Engineer: An arginine stands out on this target, Pcc1 from Thermofilum pendens: it sits on a helix whose neighbouring contact residues are mostly greasy. Pcc1 belongs to KEOPS, a complex that helps modify tRNA. The binder is a three-helix minibinder that also lays a strand beside one of the target's.

Target sequence: MHASCACVSKSGAPLKAVVRVLGTEEEVSIIYRSLKPETEEVPRYRSKVSLSVEGGSLTLTIVSSKVSSLRASLNTYSRILLALLEIQGVVGEGARLRDSPPE

Starting binder, the first reference: NSKAKLTLPARSKGQVMEIELDTPEKEAEELVKEIFRIYEKHPVNKEYIVEIVYRVKNDDGNEAYQRLIKRVIDALEELKEAKQ

Computed backbone of the complex, before any changes:
């Protein structure tokens, strides 16, 4: 029982991170469709994750009782969102720099 | 708990990513630093992105990333078909 870290919330209030992606309705709906199934899989890091979309706003909400759980979830989804935004930007513009026949 | 807000522009198309943290202040400061480090180290090279798309089309590479990226590609193709 070596809980020497002072990173546990004692306020009784849950720890929360809200990640918003702002773009066109089409752009955010594409991210939503890609990411939604991942947020419905078995919860990782003991965090509650929800994803919603309204207009041009995609909202990912992460709720945890521990900072370590929140950090793990937030890091994972932040990396995923950044990658998807970059991929969507490249593919959506039709800029396929390697549009050659693959083997 | 305190509220901290971080705004990160997506590096293409003018998309914006905002992050709000409702955590004790010290923890929020550390999380912001970590998110910023992820953002700075995120690959933005177009050649790298093209390589990822190529690997997804050939079912090669990391399965977790492939699943997510394939859904984006499929959704974009559906939108193109709907708009002709």
């Amino acid at each position: 029982m070596h809980a020497s870290c002072a990173c546990v919330s004692k306020s009784g209030a849950p720890l929360k991170a809200v990640v918003r992606v702002l773009g066109t309705e089409e752009e955010v709906s594409i991210i939503y469709r890609s990411l939604k199934p991942e947020t419905e899989e078995v919860p990782r890091y003991r965090s509650k994750v929800s994803l919603s979309v309204e207009g041009g706003s995609l909202t990912l909400t992460i709720v945890s009782s521990k900072v370590s759980s929140l950090r793990a979830s937030l890091n994972t989804y932040s990396r995923i969102l950044l990658a998807l935004l970059e991929i969507q930007g490249v593919v959506g513009e039709g800029a396929r720099l390697r549009d050659s026949p693959p083997e | 708990n305190s509220k901290a807000k971080l705004t990160l522009p997506a590096r293409s198309k003018g998309q914006v990513m905002e992050i709000e943290l409702d955590t004790p202040e010290k923890e929020a400061e550390e999380l912001v630093k970590e998110i910023f480090r992820i953002y700075e180290k995120h690959p933005v090279n177009k050649e790298y992105i093209v390589e990822i798309v190529y690997r997804v089309k050939n079912d090669d590479g990391n399965e977790a990333y492939q699943r997510l990226i394939k859904r984006v590609i499929d959704a974009l193709e559906e939108l193109k078909e709907a708009k002709q």

That arginine is the target's R71. What meets it at the start?

Analyst: The binder's helix 1. L31 and E34 pack on R71, and E34 also hydrogen-bonds to the target's N75. Further along, I35 packs on L74 and Y39 on L82. Binder strand 2 pairs with the target strand running through K16, V18, R20 and L22, while helix 3 covers the target's I30, S34, L35 and I80. All of this is computed: the structures are models, and the binding outcomes are estimates from predicted interfaces, not measurements.

Engineer: Start on helix 2 with N58Q, which lengthens a polar side chain. What happens?

Analyst: The substitution is predicted to be neutral, so the reference stays as it is. Neither N58 nor Q58 has a steady contact with the target, which probably explains why the extra length matters so little. E34 gains a salt bridge with the target's R71 in this model, but that brings no predicted gain overall.

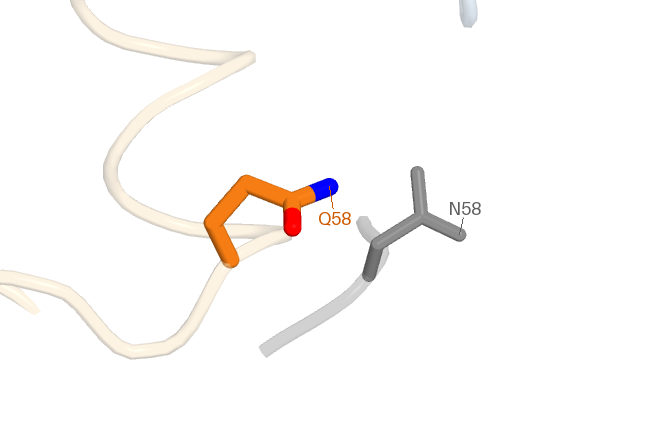
N58Q, with the old side chain in gray and the new one in orange; target residues are blue in these close-ups, but none is near enough to be drawn here. Each close-up shows one of several predicted models, with close polar atoms joined by dashes; the description keeps to bonds found in a majority of the models.

Engineer: Now helix 3. L68 packs on the target's L35, E38 and I80, and its backbone hydrogen-bonds to S34. What does L68K do?

Analyst: It is predicted to be deleterious, and the reference is unchanged. The model doesn't place K68 reliably, so its new contacts can't be read. The likely problem is polarity: a charged lysine replaces a greasy side chain that sat against L35 and I80.

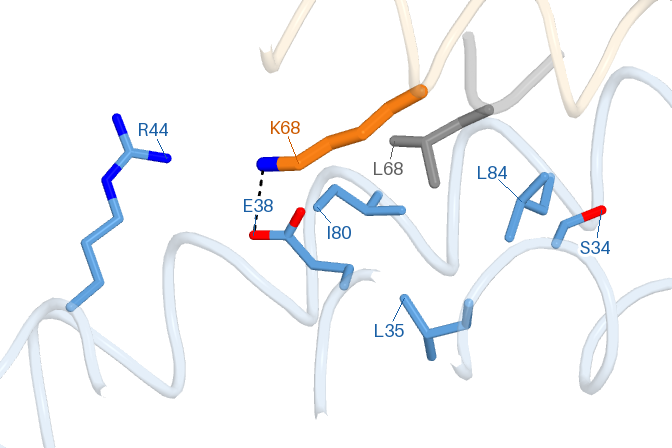
L68K beside the target's S34, L35, E38, R44, I80 and L84.

Engineer: P43 lies at the end of helix 1 and makes only slight contact with the target's E86. How does P43R fare?

Analyst: This variant is predicted to be beneficial, and it becomes the new reference. R43 forms a salt bridge with E86, where proline had no charge to offer, and that pairing of opposite charges is a plausible source of the gain. The surroundings change too. A10 now packs on L85, R11 on G89, and Q15 hydrogen-bonds to E27 of the target. In exchange, V16 loses its packing on L22, I38 its packing on N75, and R67 its salt bridge with E38.

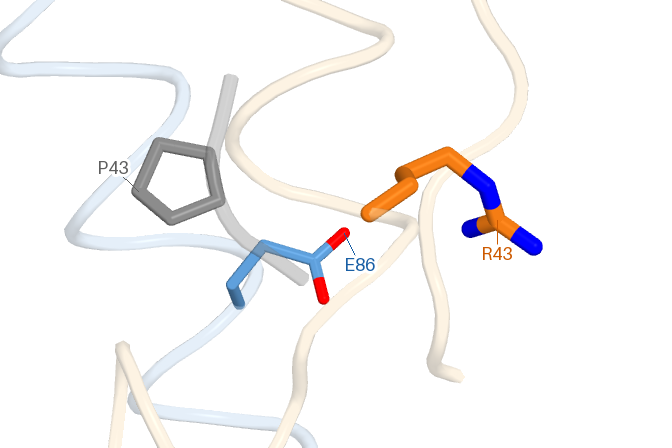
P43R beside the target's E86.

Engineer: With R43 in place, look at the binder's own E27, on helix 1. It packs on the target's V67 and pairs with R71. What about E27W?

Analyst: E27W is predicted to be strongly harmful; the P43R design remains the reference. W27 still packs on V67, but the salt bridge with R71 is gone, and the binder shifts on the target. D22 loses K16, V53 loses I87 and Y54 loses R98. A reasonable inference is that a large neutral ring can't replace the negative charge facing R71.

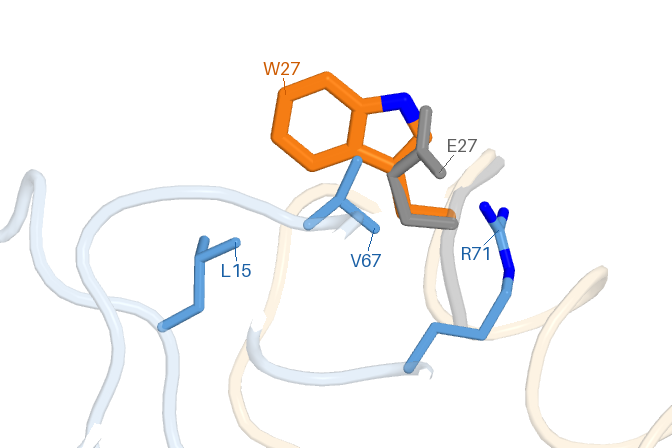
E27W beside the target's L15, V67 and R71.

Engineer: On strand 2, L21 packs on the target's A17. Does L21I change anything?

Analyst: Predicted effect: neutral, so nothing is carried forward. I21 packs on L74 instead of A17, exchanging one greasy contact for another. The two side chains are similar in size and equally nonpolar, which fits the result. Elsewhere, R67 regains its salt bridge with E38, while V53 and Y54 each lose a contact.

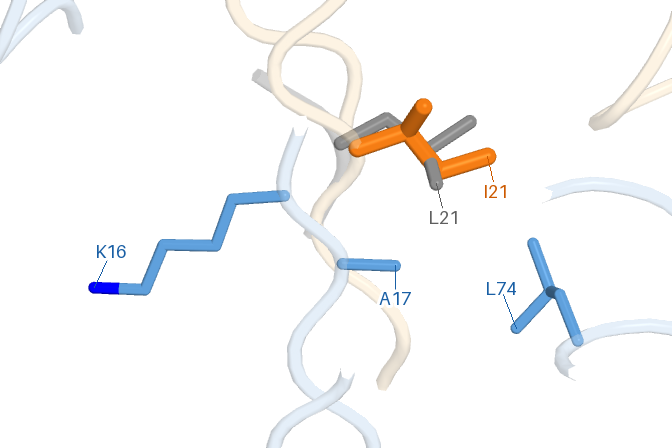
L21I beside the target's K16, A17 and L74.

Engineer: A similar swap on helix 3, then: I73L. I73 packs on the target's I87.

Analyst: I73L is predicted to be harmless but no improvement, and the reference holds. L73 touches I87 and V91 only lightly, so the direct packing is weaker. Meanwhile R67 forms salt bridges with E38 and E41, and R71 of the binder packs on S34. Those changes may offset the loss, though the contacts don't settle it.

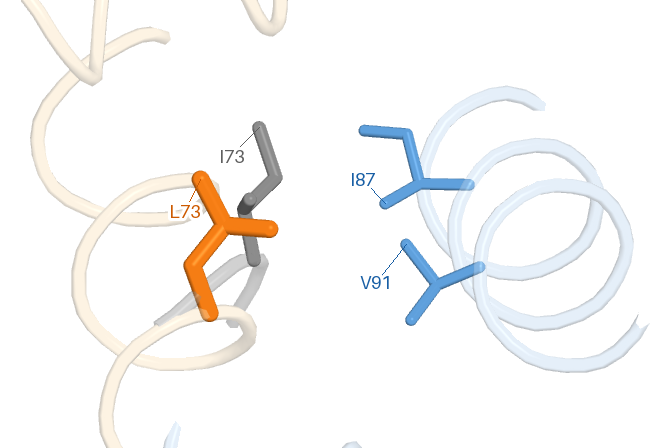
I73L beside the target's I87 and V91.

Engineer: Next, a pair on strand 2: M17S/D22Q. M17 packs on the target's V19, S78, L81, L82 and L85. D22 packs on K16 and pairs with it through the backbone.

Analyst: Together they are predicted to be strongly deleterious, and the reference is kept. S17 packs on L22 and gains hydrogen bonds with R20, but it gives up methionine's contacts with V19, S78 and the leucines. Q22 keeps both of D22's listed contacts with K16. Suspicion therefore falls on the small, polar serine in a greasy spot, but the substitutions aren't tested separately.

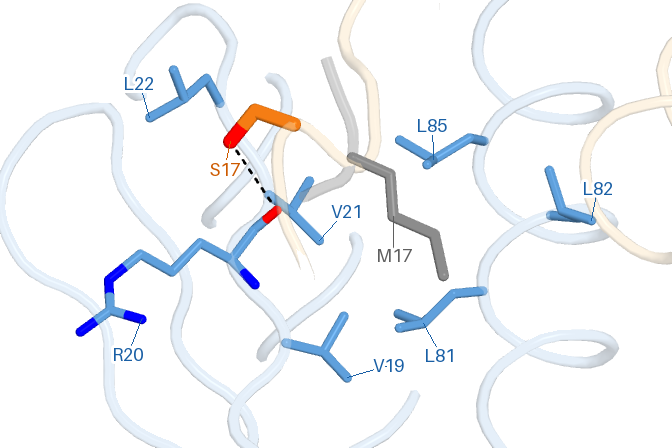
M17S beside the target's V19, R20, V21, L22, L81, L82 and L85.

Engineer: K80, on helix 3, is near the target's V91, G94 and A95. What if its side chain is removed, with K80G?

Analyst: The prediction is neutral, and the reference stays. The lysine's contacts are slight to begin with, and G80 has none that are steady. There is apparently little at this position to lose.

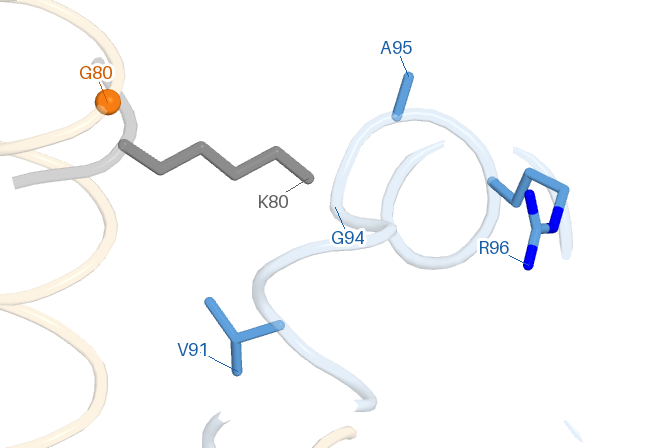
K80G beside the target's V91, G94, A95 and R96.

Engineer: Back to helix 1, where I35 packs on the target's L74. I35E puts a negative charge there.

Analyst: That charge is predicted to be harmless, without earning a place in the reference. E35 still packs on L74 and adds a hydrogen bond to S78. I38 and H42 gain contacts with N75 and R79, while R11 loses G89 and M17 loses S78 and L85. The new polar contact may compensate for the lost greasy side chain.

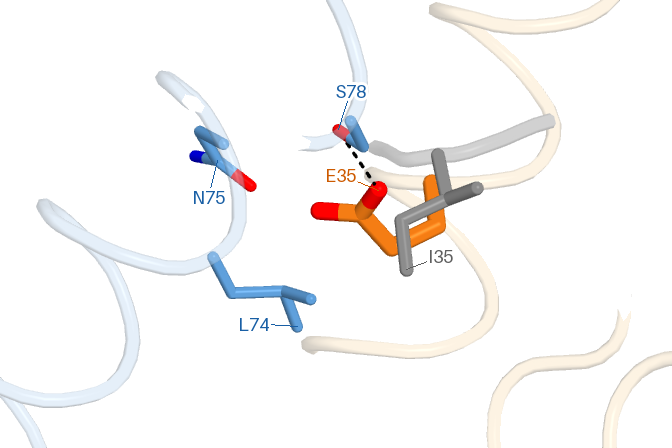
I35E beside the target's L74, N75 and S78.

Engineer: Now four at once: E34D/H42I/V53I/I73L. The first two are on helix 1, V53 is on helix 2, and I73L returns from before. What do they do together?

Analyst: The combination is predicted to be beneficial, so all four join P43R in the reference. D34 keeps the salt bridge with R71 and the hydrogen bond to N75. I42 retains H42's packing on L82 and A83 and adds E86; I53 retains I87 and L97 and adds V90. L73 again makes only light contact. The extra greasy packing from I42 and I53 may help, but no single substitution can take the credit. I73L alone was neutral on the earlier reference.

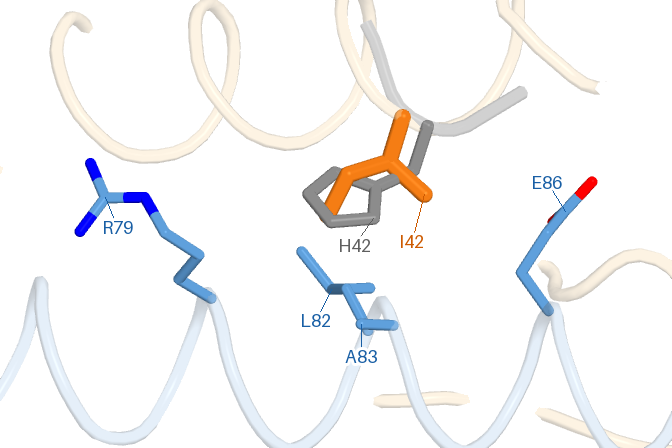
H42I beside the target's R79, L82, A83 and E86.

Engineer: From that new reference, consider E20D/Y65F. E20 on strand 2 pairs with the target's V18 through the backbone and with R20 through its charge. Y65, in a loop, packs on I80.

Analyst: Predicted neutral as a pair; neither is adopted. D20 preserves both the backbone pairing and the salt bridge, and F65 keeps I80 while adding A83. Retained charge and aromatic character fit the small effect, although the pair can't show each substitution's share.

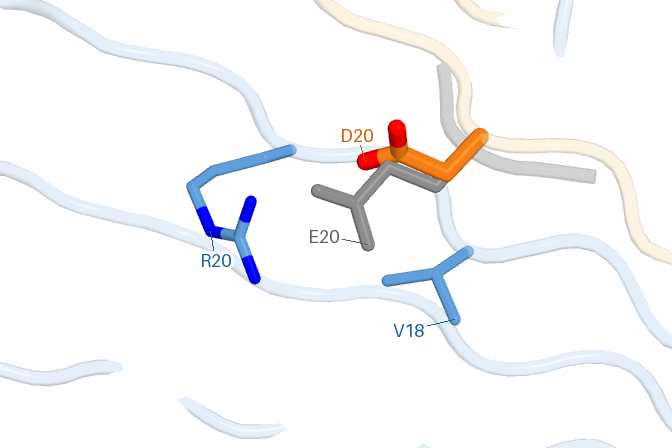
E20D beside the target's V18 and R20.

Engineer: Position 35 again, this time with the opposite charge: I35R.

Analyst: I35R is predicted to be strongly harmful, and the reference is unchanged. R35 packs on L74 and N75 and hydrogen-bonds to N75 and S78, so it isn't short of contacts. But D34 loses its contacts with N75, and I42 loses A83. Since glutamate was tolerated here, though on an earlier reference, the likelier problem is positive charge in the neighbourhood of the target's R71.

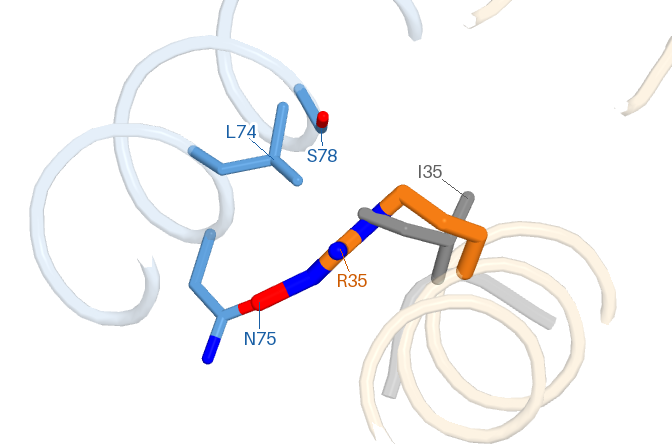
I35R beside the target's L74, N75 and S78.

Engineer: Y39 packs on the target's L82. Is Y39L an acceptable replacement?

Analyst: No: the prediction is deleterious, and tyrosine stays. L39 still packs on L82, and M17 even gains L81, while R11 loses G89. These contacts don't fully explain the result; losing the larger aromatic side chain is a possible cause.

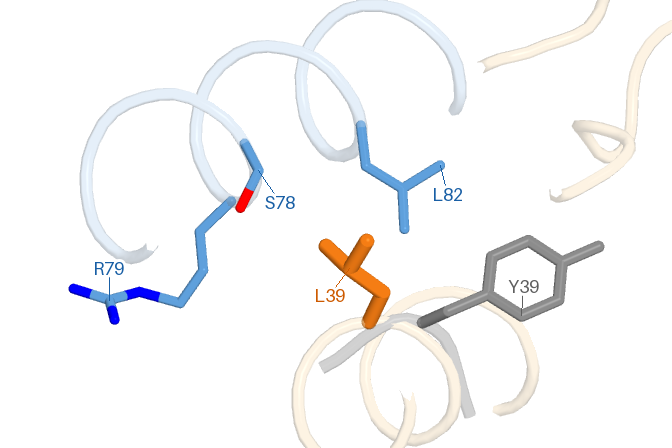
Y39L beside the target's S78, R79 and L82.

Engineer: Another group: Q15S/Y54F/R71H/A75F. In the reference, Q15 hydrogen-bonds to the target's E27 and Q88, the binder's R71 pairs with E38 and bonds to S34's backbone, and A75 packs on I30. Y54 has no steady contact.

Analyst: This group is predicted to be strongly deleterious, and none of it is kept. The model gives no trustworthy placement for the new side chains. Shortening Q15 and replacing the binder's R71 both put polar contacts at risk, but the prediction can't say which substitution does the damage.

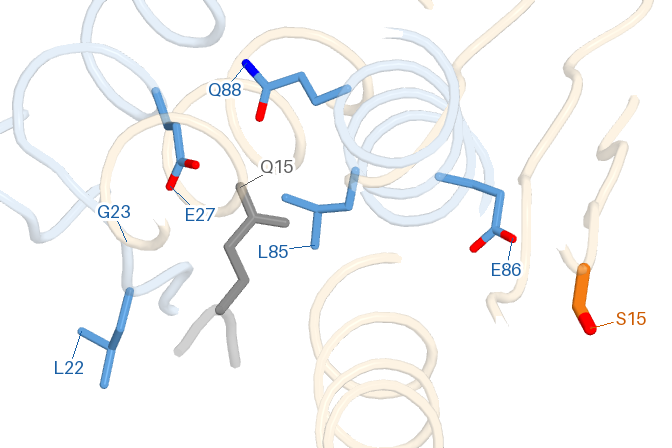
Q15S beside the target's L22, G23, E27, L85, E86 and Q88.

Engineer: K57 on helix 2 packs on the target's R98, two positive charges close together. E77 on helix 3 has no steady contact. What does K57R/E77D do?

Analyst: It is predicted to be helpful, and both substitutions enter the reference. R57 is still positive, but in the model it leaves R98 and lightly touches V91 and L97. Less crowding of like charges may contribute. D77 has no steady contact either, so its share remains unknown.

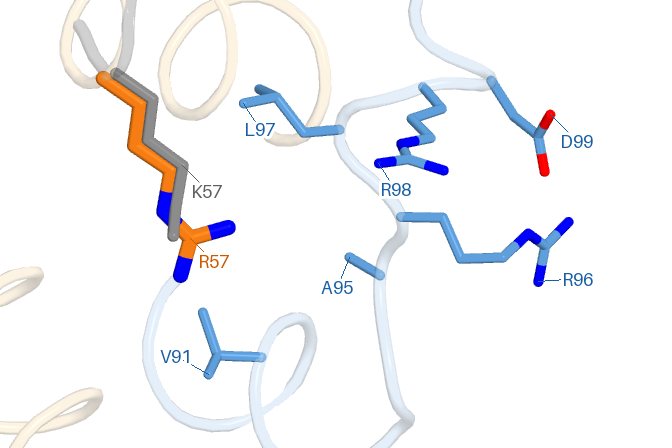
K57R beside the target's V91, A95, R96, L97, R98 and D99.

Engineer: On this reference, try E20L/D22H/Y65F/L68F, two on strand 2 and two near or on helix 3.

Analyst: The set is predicted to be deleterious, so the reference stands. L20 keeps its backbone pairing with V18 but loses the salt bridge with R20, a charge that D20 had preserved. H22 keeps D22's contacts with K16. F65 trades T76 and I80 for R79 and A83, and F68 gives up S34 and L35 while packing on E38 and I80. The lost charge is one plausible cause, but the set doesn't isolate it.

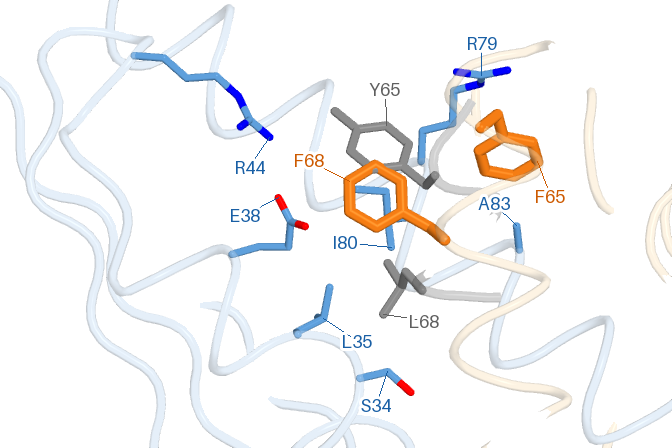
L68F and Y65F beside the target's S34, L35, E38, R44, R79, I80 and A83.

Engineer: That completes the series. Which design is best overall?

Analyst: The K57R/E77D variant, which also carries P43R and E34D/H42I/V53I/I73L. It is predicted to be far better than the start.

Final binder: NSKAKLTLPARSKGQVMEIELDTPEKEAEELVKDIFRIYEKIRVNKEYIVEIIYRVRNDDGNEAYQRLIKRVLDALDELKEAKQ

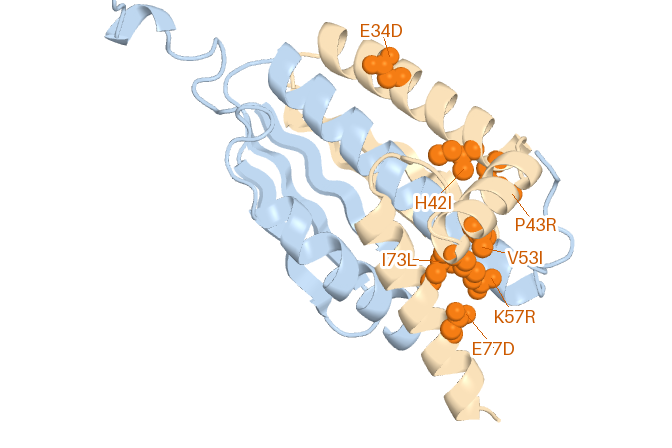
The whole final complex, with the target in pale blue, the binder in pale orange, and side chains that differ from the start as orange spheres.

Engineer: So what does this target want from a binder?

Analyst: The predictions favor a greasy core with well-placed charges around it. Keep leucine at 68, against the target's S34, L35 and I80: lysine is harmful there, and phenylalanine appears in a harmful set. Keep methionine at 17 and tyrosine at 39 to cover L82, with the caution that M17S was tested only alongside D22Q. Isoleucines at 42 and 53 suit the greasy patch from L82 to V90, though their benefit comes from a group.

Near the target's R71, favor acids: D34 and E27 of the binder suit it, and E27W is strongly harmful. At 35, isoleucine or glutamate is tolerated, but arginine should be avoided. An acid at 20 can pair with the target's R20, and aspartate does so as well as glutamate.

Near the target's E86, positive charge is favored. P43R helps when introduced, although in the final model it is R11 that pairs with E86. Near R98, avoid crowding in another positive charge. Positions 58 and 80 carry little of the interface, so they leave more freedom for change.